# A nanobody against an Acinetobacter invasion associated locus B protein

The surface this nanobody covers is a strand near the target's N terminus, the face of a neighboring helix and the greasy groove between them. The target is an invasion associated locus B family protein from Acinetobacter, possibly a single domain of it. The nanobody lays its CDR3 loop along the strand, while CDR1, CDR2 and the framework meet the surrounding surface.

Target sequence: MSKGPISILHVNHQYIVNIGEKHLKDNPAFIHIDNKEILQEREGLFRNGSELIKQFKGGNYAFTRFQNNKKQLIENKISLDGFTDAFNDMEAQFSKLGADRNYSF

Starting nanobody: QVQLVESGGGLVQPGGSLRLSCAASGFTLSNYGMSWVRQAPGEGFEWVSSIISSGTTSDGDSAKGRFTTSRDDAKNTLYLQMSNLQPEDTGVYYCATAVGFTGFQLFASWGQGTQVTVSS

Modelled complex:
């Protein structure tokens, strides 16, 4: 399993989306899909990721940008080809295992 | 009942070592890709390492050379051996079932986490 700038977590009957890692403290991470509006959250933590996931399923490329804790600018262009299949596989794993706990992240 | 339970966290001094455990019940751990992920309070998640069904491991940049992920199939338990711990390793460590996809890490089922604090 290789490093990826986007993490999706299934918790509390919803999805959290986290953009990037090792952020400069309290700084935002930015994401946009294709030519759509740029979205941002502090350290890339979208506690309700439903809109982003909808855009991932319908889009071609995601563009991410953040500053890491060494003040380096990290930018990625990520293909969304195959995203819906991978997401369905994750949902199938969750359904098989059945643990929908009320975690606070 | 399907459950993942992390343990082994604690307070250590810089340079110290800890071994984290993730005990799985209700399913066979080795049938899934598994990951260690960590989060400092109020910050984003950081992928630490993964192990696939075959036993092949992959390490994140922070883990390389310091942390070793392993699995004991007889005990249905995942381990993270951490060495040379530093204050920036402080956070809650989770184990999770995982699906990898280029540019993404998808985490389906989670443990509750175990706190690691590195402070003098």
């Amino acid at each position: 399993m290789s490093k990826g700038p986007i993490s999706i977590l299934h918790v509390n009957h919803q999805y959290i989306v986290n953009i990037g890692e090792k952020h400069l403290k309290d700084n935002p991470a930015f994401i946009h899909i294709d030519n759509k509006e740029i979205l941002q959250e502090r350290e890339g933590l979208f506690r309700n990721g439903s809109e982003l996931i909808k855009q991932f399923k319908g889009g071609n490329y995601a563009f991410t940008r953040f500053q890491n804790n060494k003040k380096q600018l990290i930018e990625n262009k990520i293909s969304l080809d195959g995203f819906t299949d991978a997401f369905n596989d994750m949902e199938a794993q969750f359904s098989k295992l059945g643990a929908d706990r009320n975690y606070s992240f | 009942q399907v459950q993942l339970v992390e343990s082994g966290g604690g307070l250590v001094q810089p340079g110290g070592s800890l071994r984290l455990s993730c005990a799985a019940s209700g399913f066979t751990l080795s049938n899934y890709g598994m990951s260690w992920v960590r989060q400092a309070p109020g910050e984003g998640f950081e992928w630490v390492s993964s192990i696939i069904s075959s036993g092949t491991t992959s390490d994140g940049d922070s883990a390389k050379g310091r942390f070793t992920t392993s699995r004991d199939d007889a005990k249905n338990t995942l381990y993270l051996q951490m060495s040379n711990l530093q204050p920036e390793d402080t956070g809650v460590y989770y184990c999770a079932t995982a699906v990898g996809f280029t540019g993404f890490q998808l985490f389906a089922s989670w443990g509750q986490g175990t706190q690691v604090t590195v402070s003098s």

Residues are numbered sequentially along each chain, without an antibody numbering scheme. All structures and binding effects here are computed, and none has been measured. Each candidate is made from the running best, initially the starting nanobody, and compared with it.

## The groove, the strand and the target's N terminus

The first candidate changes G to R at position 103 in CDR3, where the glycine makes a backbone hydrogen bond with the target's I6. This is expected to reduce affinity sharply, and the mutation is dropped. The complex can no longer be modelled reliably. Glycine takes little room and allows unusual backbone angles, and arginine may compromise either advantage.

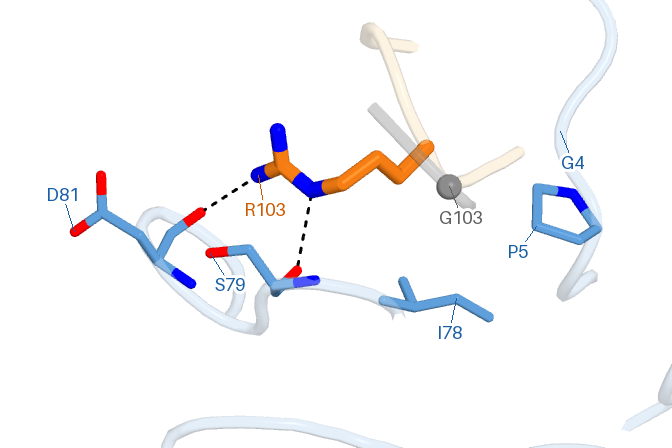
G to R at position 103 near the target's P5, I78 and S79, with the old residue in gray, the new one in orange and the target in blue. Here and below, any dashes link polar atoms that lie close in one sampled model; the discussion ignores those that don't recur across predictions.

Next door, the binder's F104 fills a pocket lined by the target's I6, I8, F56, I78, L80 and F83. Changing F to S at position 104 brings a large expected loss of affinity, so phenylalanine stays. No dependable binding arrangement emerges. A small, polar serine would presumably leave this hydrophobic pocket mostly empty.

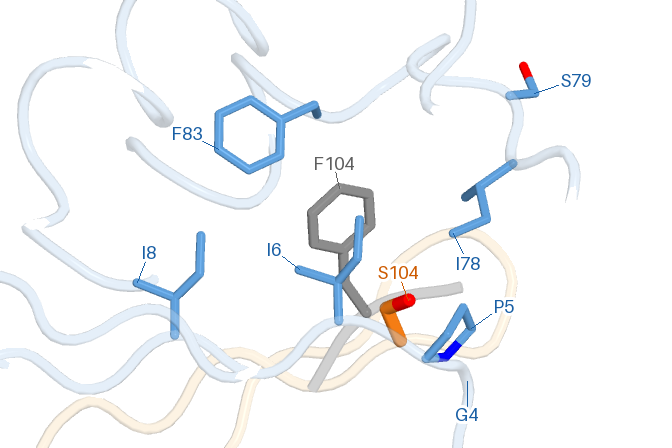
F to S at position 104, with the target's I6, I8, I78 and F83.

In CDR2, the mutation is S to R at position 50, whose serine touches the target's M1. Affinity is expected to stay about the same, and the running best stands. The arginine finds no lasting partner, which suggests that the contact with M1 contributes little.

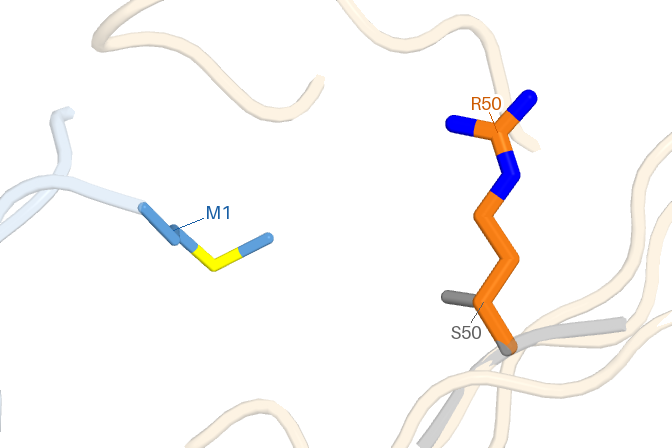
S to R at position 50, beside the target's M1.

Back in CDR3, L106 rests against the target's I8, A86 and M90, bridging strand and helix. A candidate with L to K at position 106 is expected to bind much more weakly and is set aside. Its placement on the target is uncertain. The likely cost is burying a charge among nonpolar side chains.

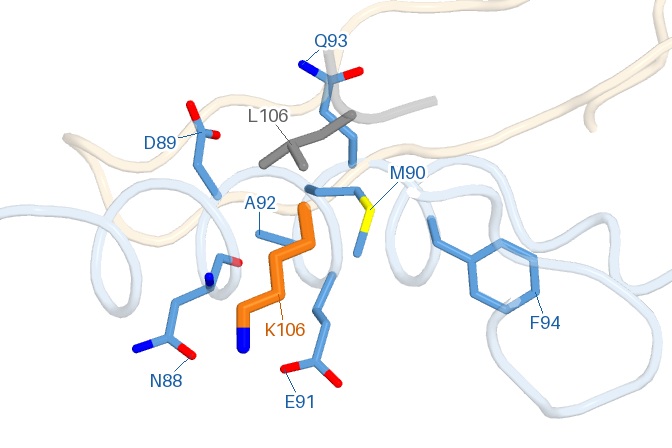
L to K at position 106, with the variant laid onto the earlier design's pose near the target's M90, E91 and F94.

The binder's F107 leans on the target's S7 and pairs its backbone with I8 and H10. Here the mutation is F to P at position 107. Expected affinity falls steeply, with no trustworthy model of the complex, and the mutation is discarded. Proline lacks an amide hydrogen and bends the chain, so it probably breaks the strand pairing.

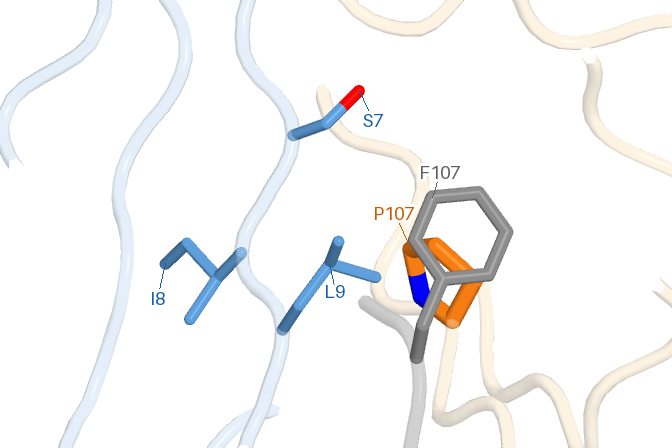
F to P at position 107, alongside the target's S7, I8 and L9.

Another candidate changes F to Y at position 104, the ring that sits among the target's I6, I8, F56, I78, L80 and F83. It is expected to reduce affinity greatly and is not kept. The model settles on no clear arrangement. Tyrosine adds only a hydroxyl, so the pocket seems to offer that group neither room nor a partner.

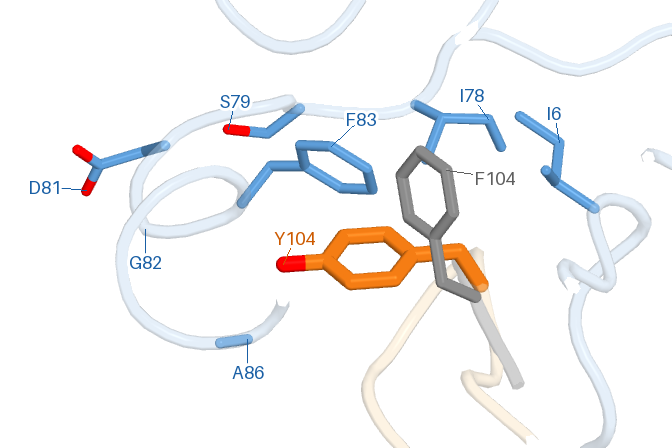
F to Y at position 104, with the target's I6, I78, S79 and F83.

## The helix face and the strand edge

Two mutations come together: T to M at position 97 and F to T at position 107. The binder's T97 hydrogen-bonds to the target's Q93 and touches L97, while its F107 lies along S7, I8 and H10. The pair is expected to reduce affinity, and neither is retained. Methionine still touches Q93 and L97 but loses the hydrogen bond. Threonine keeps the strand pairing and adds a bond to the I8 backbone, but gives up S7. Either loss could be responsible.

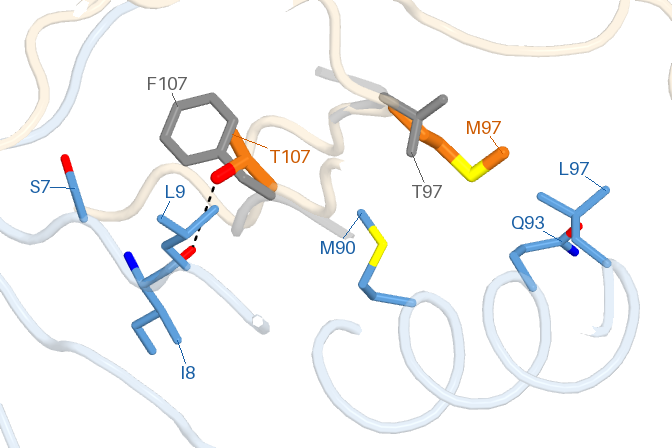
T to M at position 97 and F to T at position 107, with the target's S7, I8, Q93 and L97.

Now comes G to E at position 103, the glycine bonded to the target's I6 backbone. Lower affinity is expected, so the running best is unchanged. Glutamate preserves that bond and reaches the target's P5 and I78, while the binder's W110 loses hold of the target's Y103. The added contacts apparently do not repay the cost of fitting a side chain here.

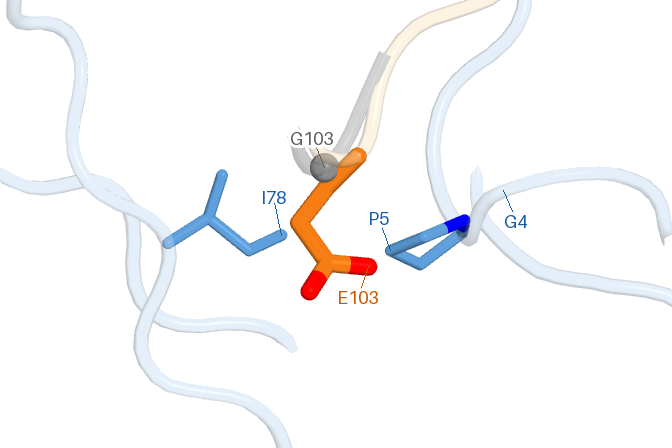
G to E at position 103, near the target's G4, P5 and I78.

The same glycine, paired with the target's I6, is replaced in a candidate with G to I at position 103. The expected drop in affinity is large, and glycine remains. This complex has no reliable structure. With positive, negative and hydrophobic replacements all faring poorly, space or backbone shape looks more important than charge.

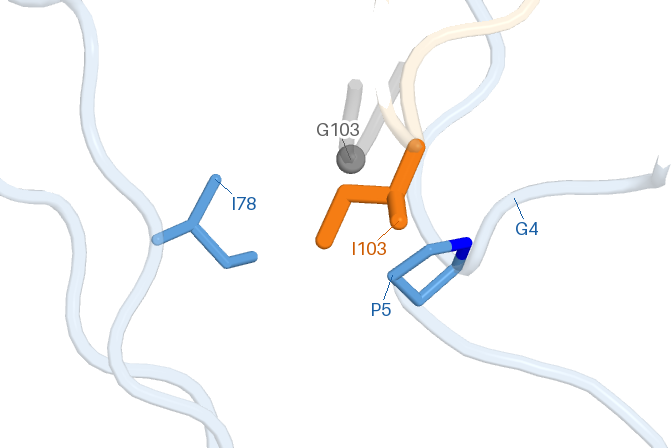
G to I at position 103, near the target's G4, P5 and I78.

The next candidate combines Y to E at position 32, in CDR1, with F to Y at position 101, in CDR3. The old tyrosine touches the target's Q93 and L97, and the phenylalanine covers its D81, G82, F83 and A86. Together the mutations are expected to weaken binding, and both are dropped. The glutamate hydrogen-bonds to Q93 and forms a salt bridge with the target's K96, but leaves L97. The new tyrosine keeps only A86. Lost packing at either site may outweigh the exposed polar contacts.

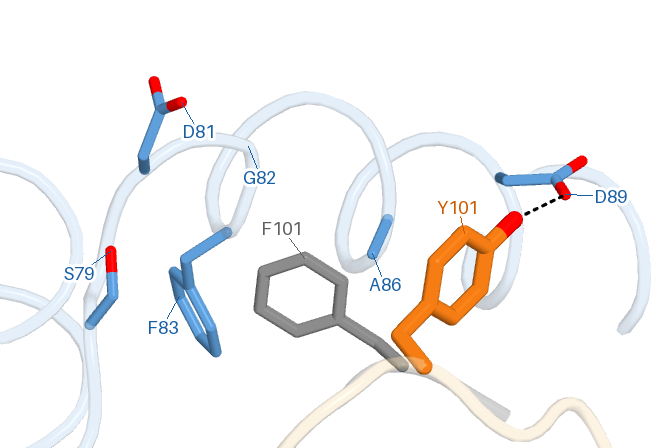
F to Y at position 101, near the target's D81, G82, F83 and A86.

F to L at position 104 arrives with L to Y at position 106. The original residues occupy the target's pocket around I6, F56 and F83 and its adjoining patch of I8, A86 and M90. This combination is expected to reduce affinity and goes no further. Leucine no longer reaches the target's I78 or L80. Tyrosine trades A86 for the target's H10 and F87 and hydrogen-bonds to E91. An underfilled pocket is plausible, but so is crowding by the tyrosine.

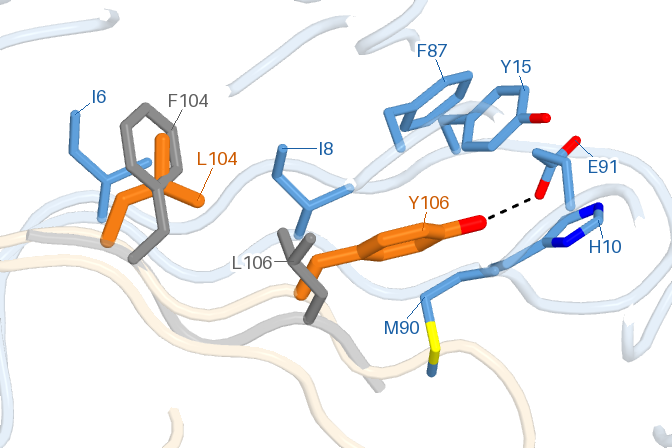
F to L at position 104 and L to Y at position 106, with the target's I6, I8, H10, F87, M90 and E91.

The binder's S58 hydrogen-bonds to the backbone of the target's M1, and its Q105 pairs with I6 and I8 through the main chain. Changing S to M at position 58 and Q to L at position 105 is expected to cut affinity severely, so neither is adopted. The binding geometry becomes uncertain. Methionine cannot replace serine's hydroxyl, and branched leucine may fit poorly, but their effects cannot be separated.

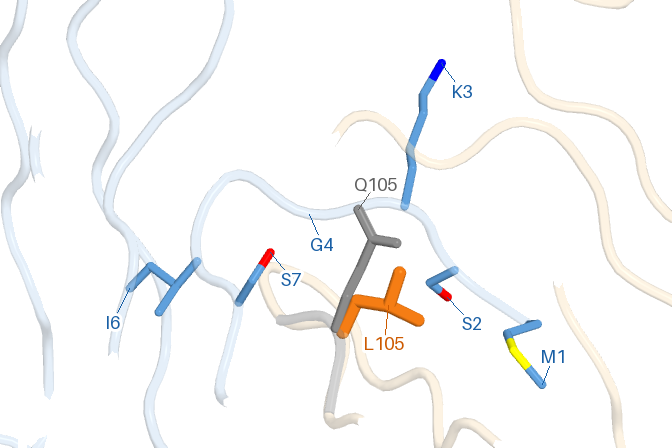
Q to L at position 105, near the target's M1, K3, I6 and S7.

The binder's A108 faces the helix, touching the target's M90 and F94. With A to M at position 108, affinity is expected to decline, and alanine stays. Methionine adds contact with the target's H10, but the nanobody shifts and its framework F45 loses the target's L45 and F105. This side chain may be accommodated only at the expense of the fit elsewhere.

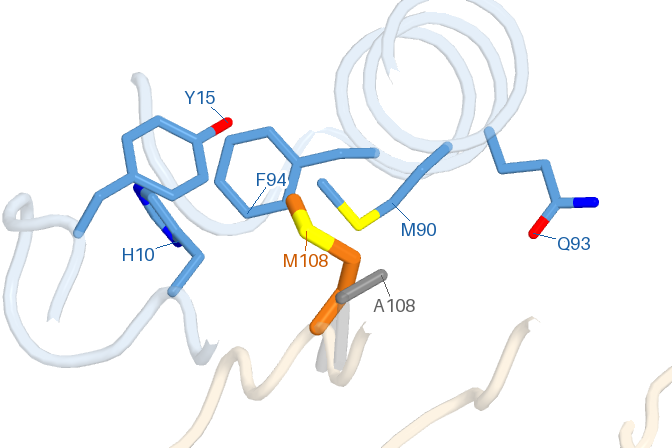
A to M at position 108, with the target's H10, Y15, M90 and F94.

A further candidate changes L to I at position 106, the leucine against the target's I8, A86 and M90. No appreciable change in affinity is expected, and leucine is kept. Isoleucine holds I8 and M90 but lets go of A86, suggesting that leucine's exact shape is not essential.

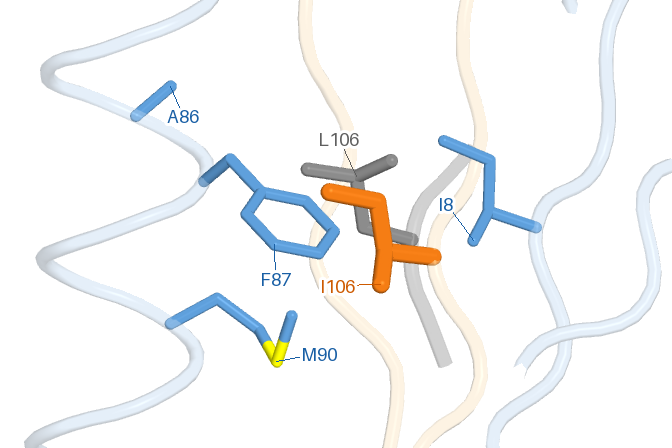
L to I at position 106, among the target's I8, A86, F87 and M90.

The ring of the binder's F101 lies over the target's D81, G82, F83 and A86. After F to H at position 101, expected affinity is essentially level, and the running best holds. Histidine keeps G82 and A86, loses F83 and hydrogen-bonds to the D81 backbone. The polar bond may make up for the lost packing.

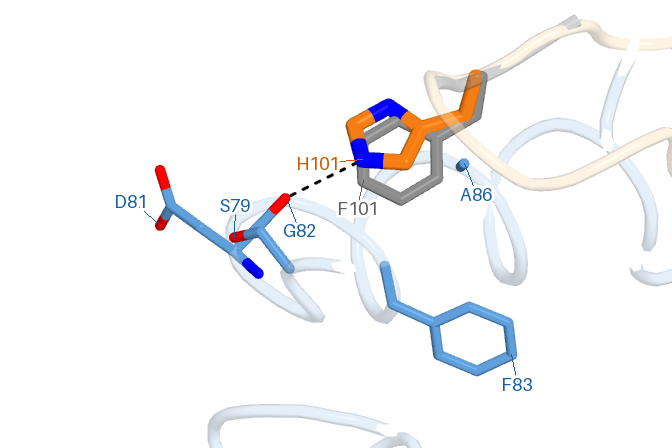
F to H at position 101, with the target's D81, G82, F83 and A86.

## Along the paired strand, from the N terminus to H10

The binder's Q105 engages the target's I6 and I8 through its backbone. Shortening it, Q to N at position 105, is expected to leave affinity much as it is, and the mutation is not carried forward. Asparagine keeps the same pairing, as one might anticipate for bonds that do not involve the side chain.

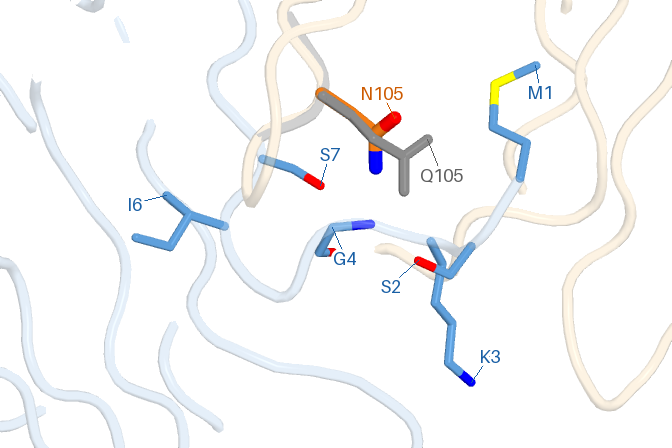
Q to N at position 105, near the target's K3, I6 and S7.

The same glutamine, paired with the target's I6 and I8, also undergoes Q to M at position 105. This is expected to enhance affinity, and the candidate becomes the running best. Methionine preserves the pairing and adds contact with the target's M1 and K3, although the binder's D61 loses its salt bridge to K3. A flexible, nonpolar chain probably suits M1 and the hydrocarbon stem of the lysine.

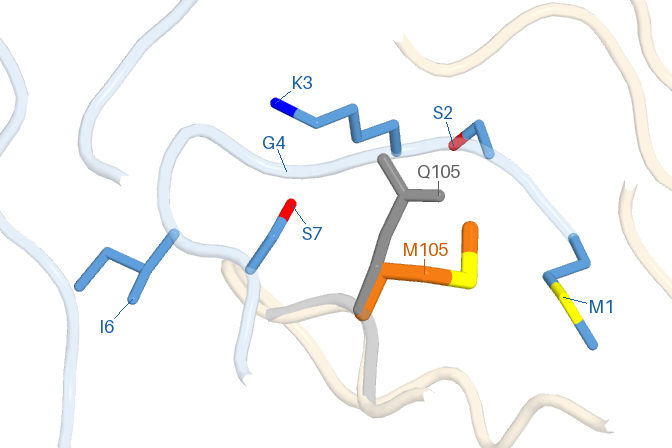
Q to M at position 105, with the target's M1, S2, K3, I6 and S7.

On that background come A to Y at position 108 and S to N at position 109. The alanine now touches just the target's M90, and the serine only grazes its F94, L97 and A99. Affinity is expected to rise substantially, and both mutations join the running best. Tyrosine lies against the target's H10, Y15 and F94 and makes a backbone hydrogen bond to H10, while asparagine stays at the margin. A flat ring may suit this aromatic cluster better than methionine does. However, tyrosine is never tested alone and the background differs, so the gain belongs to the pair.

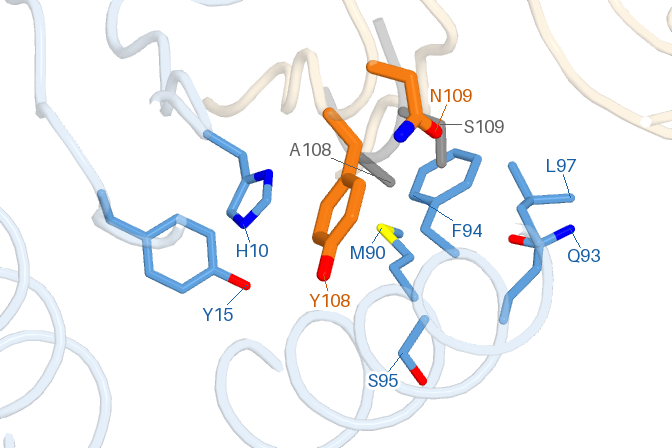
A to Y at position 108 and S to N at position 109, with the target's H10, Y15, F94 and L97.

In this running best, the binder's L106 contacts the target's I8, F87 and F94. The mutation L to A at position 106 is expected to enhance affinity and is carried forward. Alanine only brushes the target's I8 and M90, while the binder's Y108 gains contact with the target's E91. Trimming the leucine may let the nearby tyrosine settle, so the benefit could depend on that neighbor.

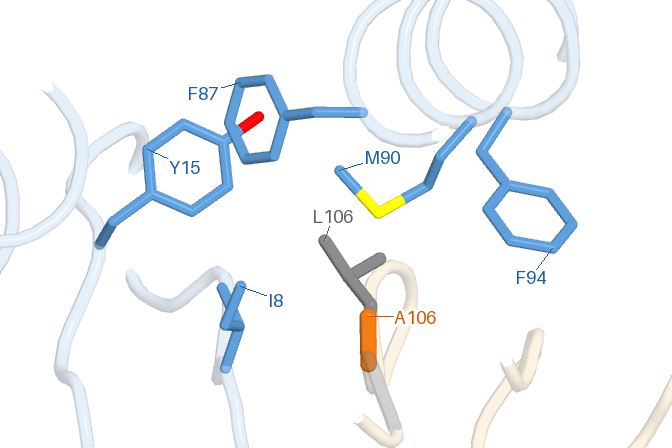
L to A at position 106, with the target's I8, F87, M90 and F94.

## The interface as a whole

The best design overall carries Q to M at position 105, L to A at position 106, A to Y at position 108 and S to N at position 109. Its interface is modelled with confidence, and its expected affinity is far above that of the starting nanobody.

Final nanobody: QVQLVESGGGLVQPGGSLRLSCAASGFTLSNYGMSWVRQAPGEGFEWVSSIISSGTTSDGDSAKGRFTTSRDDAKNTLYLQMSNLQPEDTGVYYCATAVGFTGFMAFYNWGQGTQVTVSS

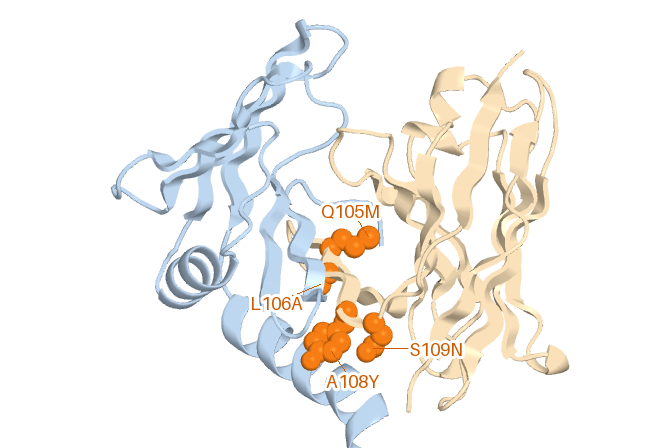
The whole final complex, with the target in pale blue, the binder in pale orange and the side chains that differ from the start as orange spheres.

The predictions favor a CDR3 that pairs with the target's I6, I8 and H10 through the backbones of binder positions 103, 105 and 107. They favor glycine at 103, phenylalanine at 104 to fill the hydrophobic pocket, and methionine at 105 against the target's N terminus. Tyrosine at 108, accompanied by asparagine at 109, suits the target's H10, Y15 and F94, and in that setting a small, nonpolar alanine is preferred at 106. Binder positions 50 and 101 appear more forgiving, accepting arginine and histidine respectively.

The changes to avoid, by the same predictions, are bulky side chains at 103, serine or tyrosine at 104, lysine at 106, proline at 107 and methionine at 108. Extra contacts are not enough by themselves: this target appears to want the strand pairing intact and side chains that fit around it.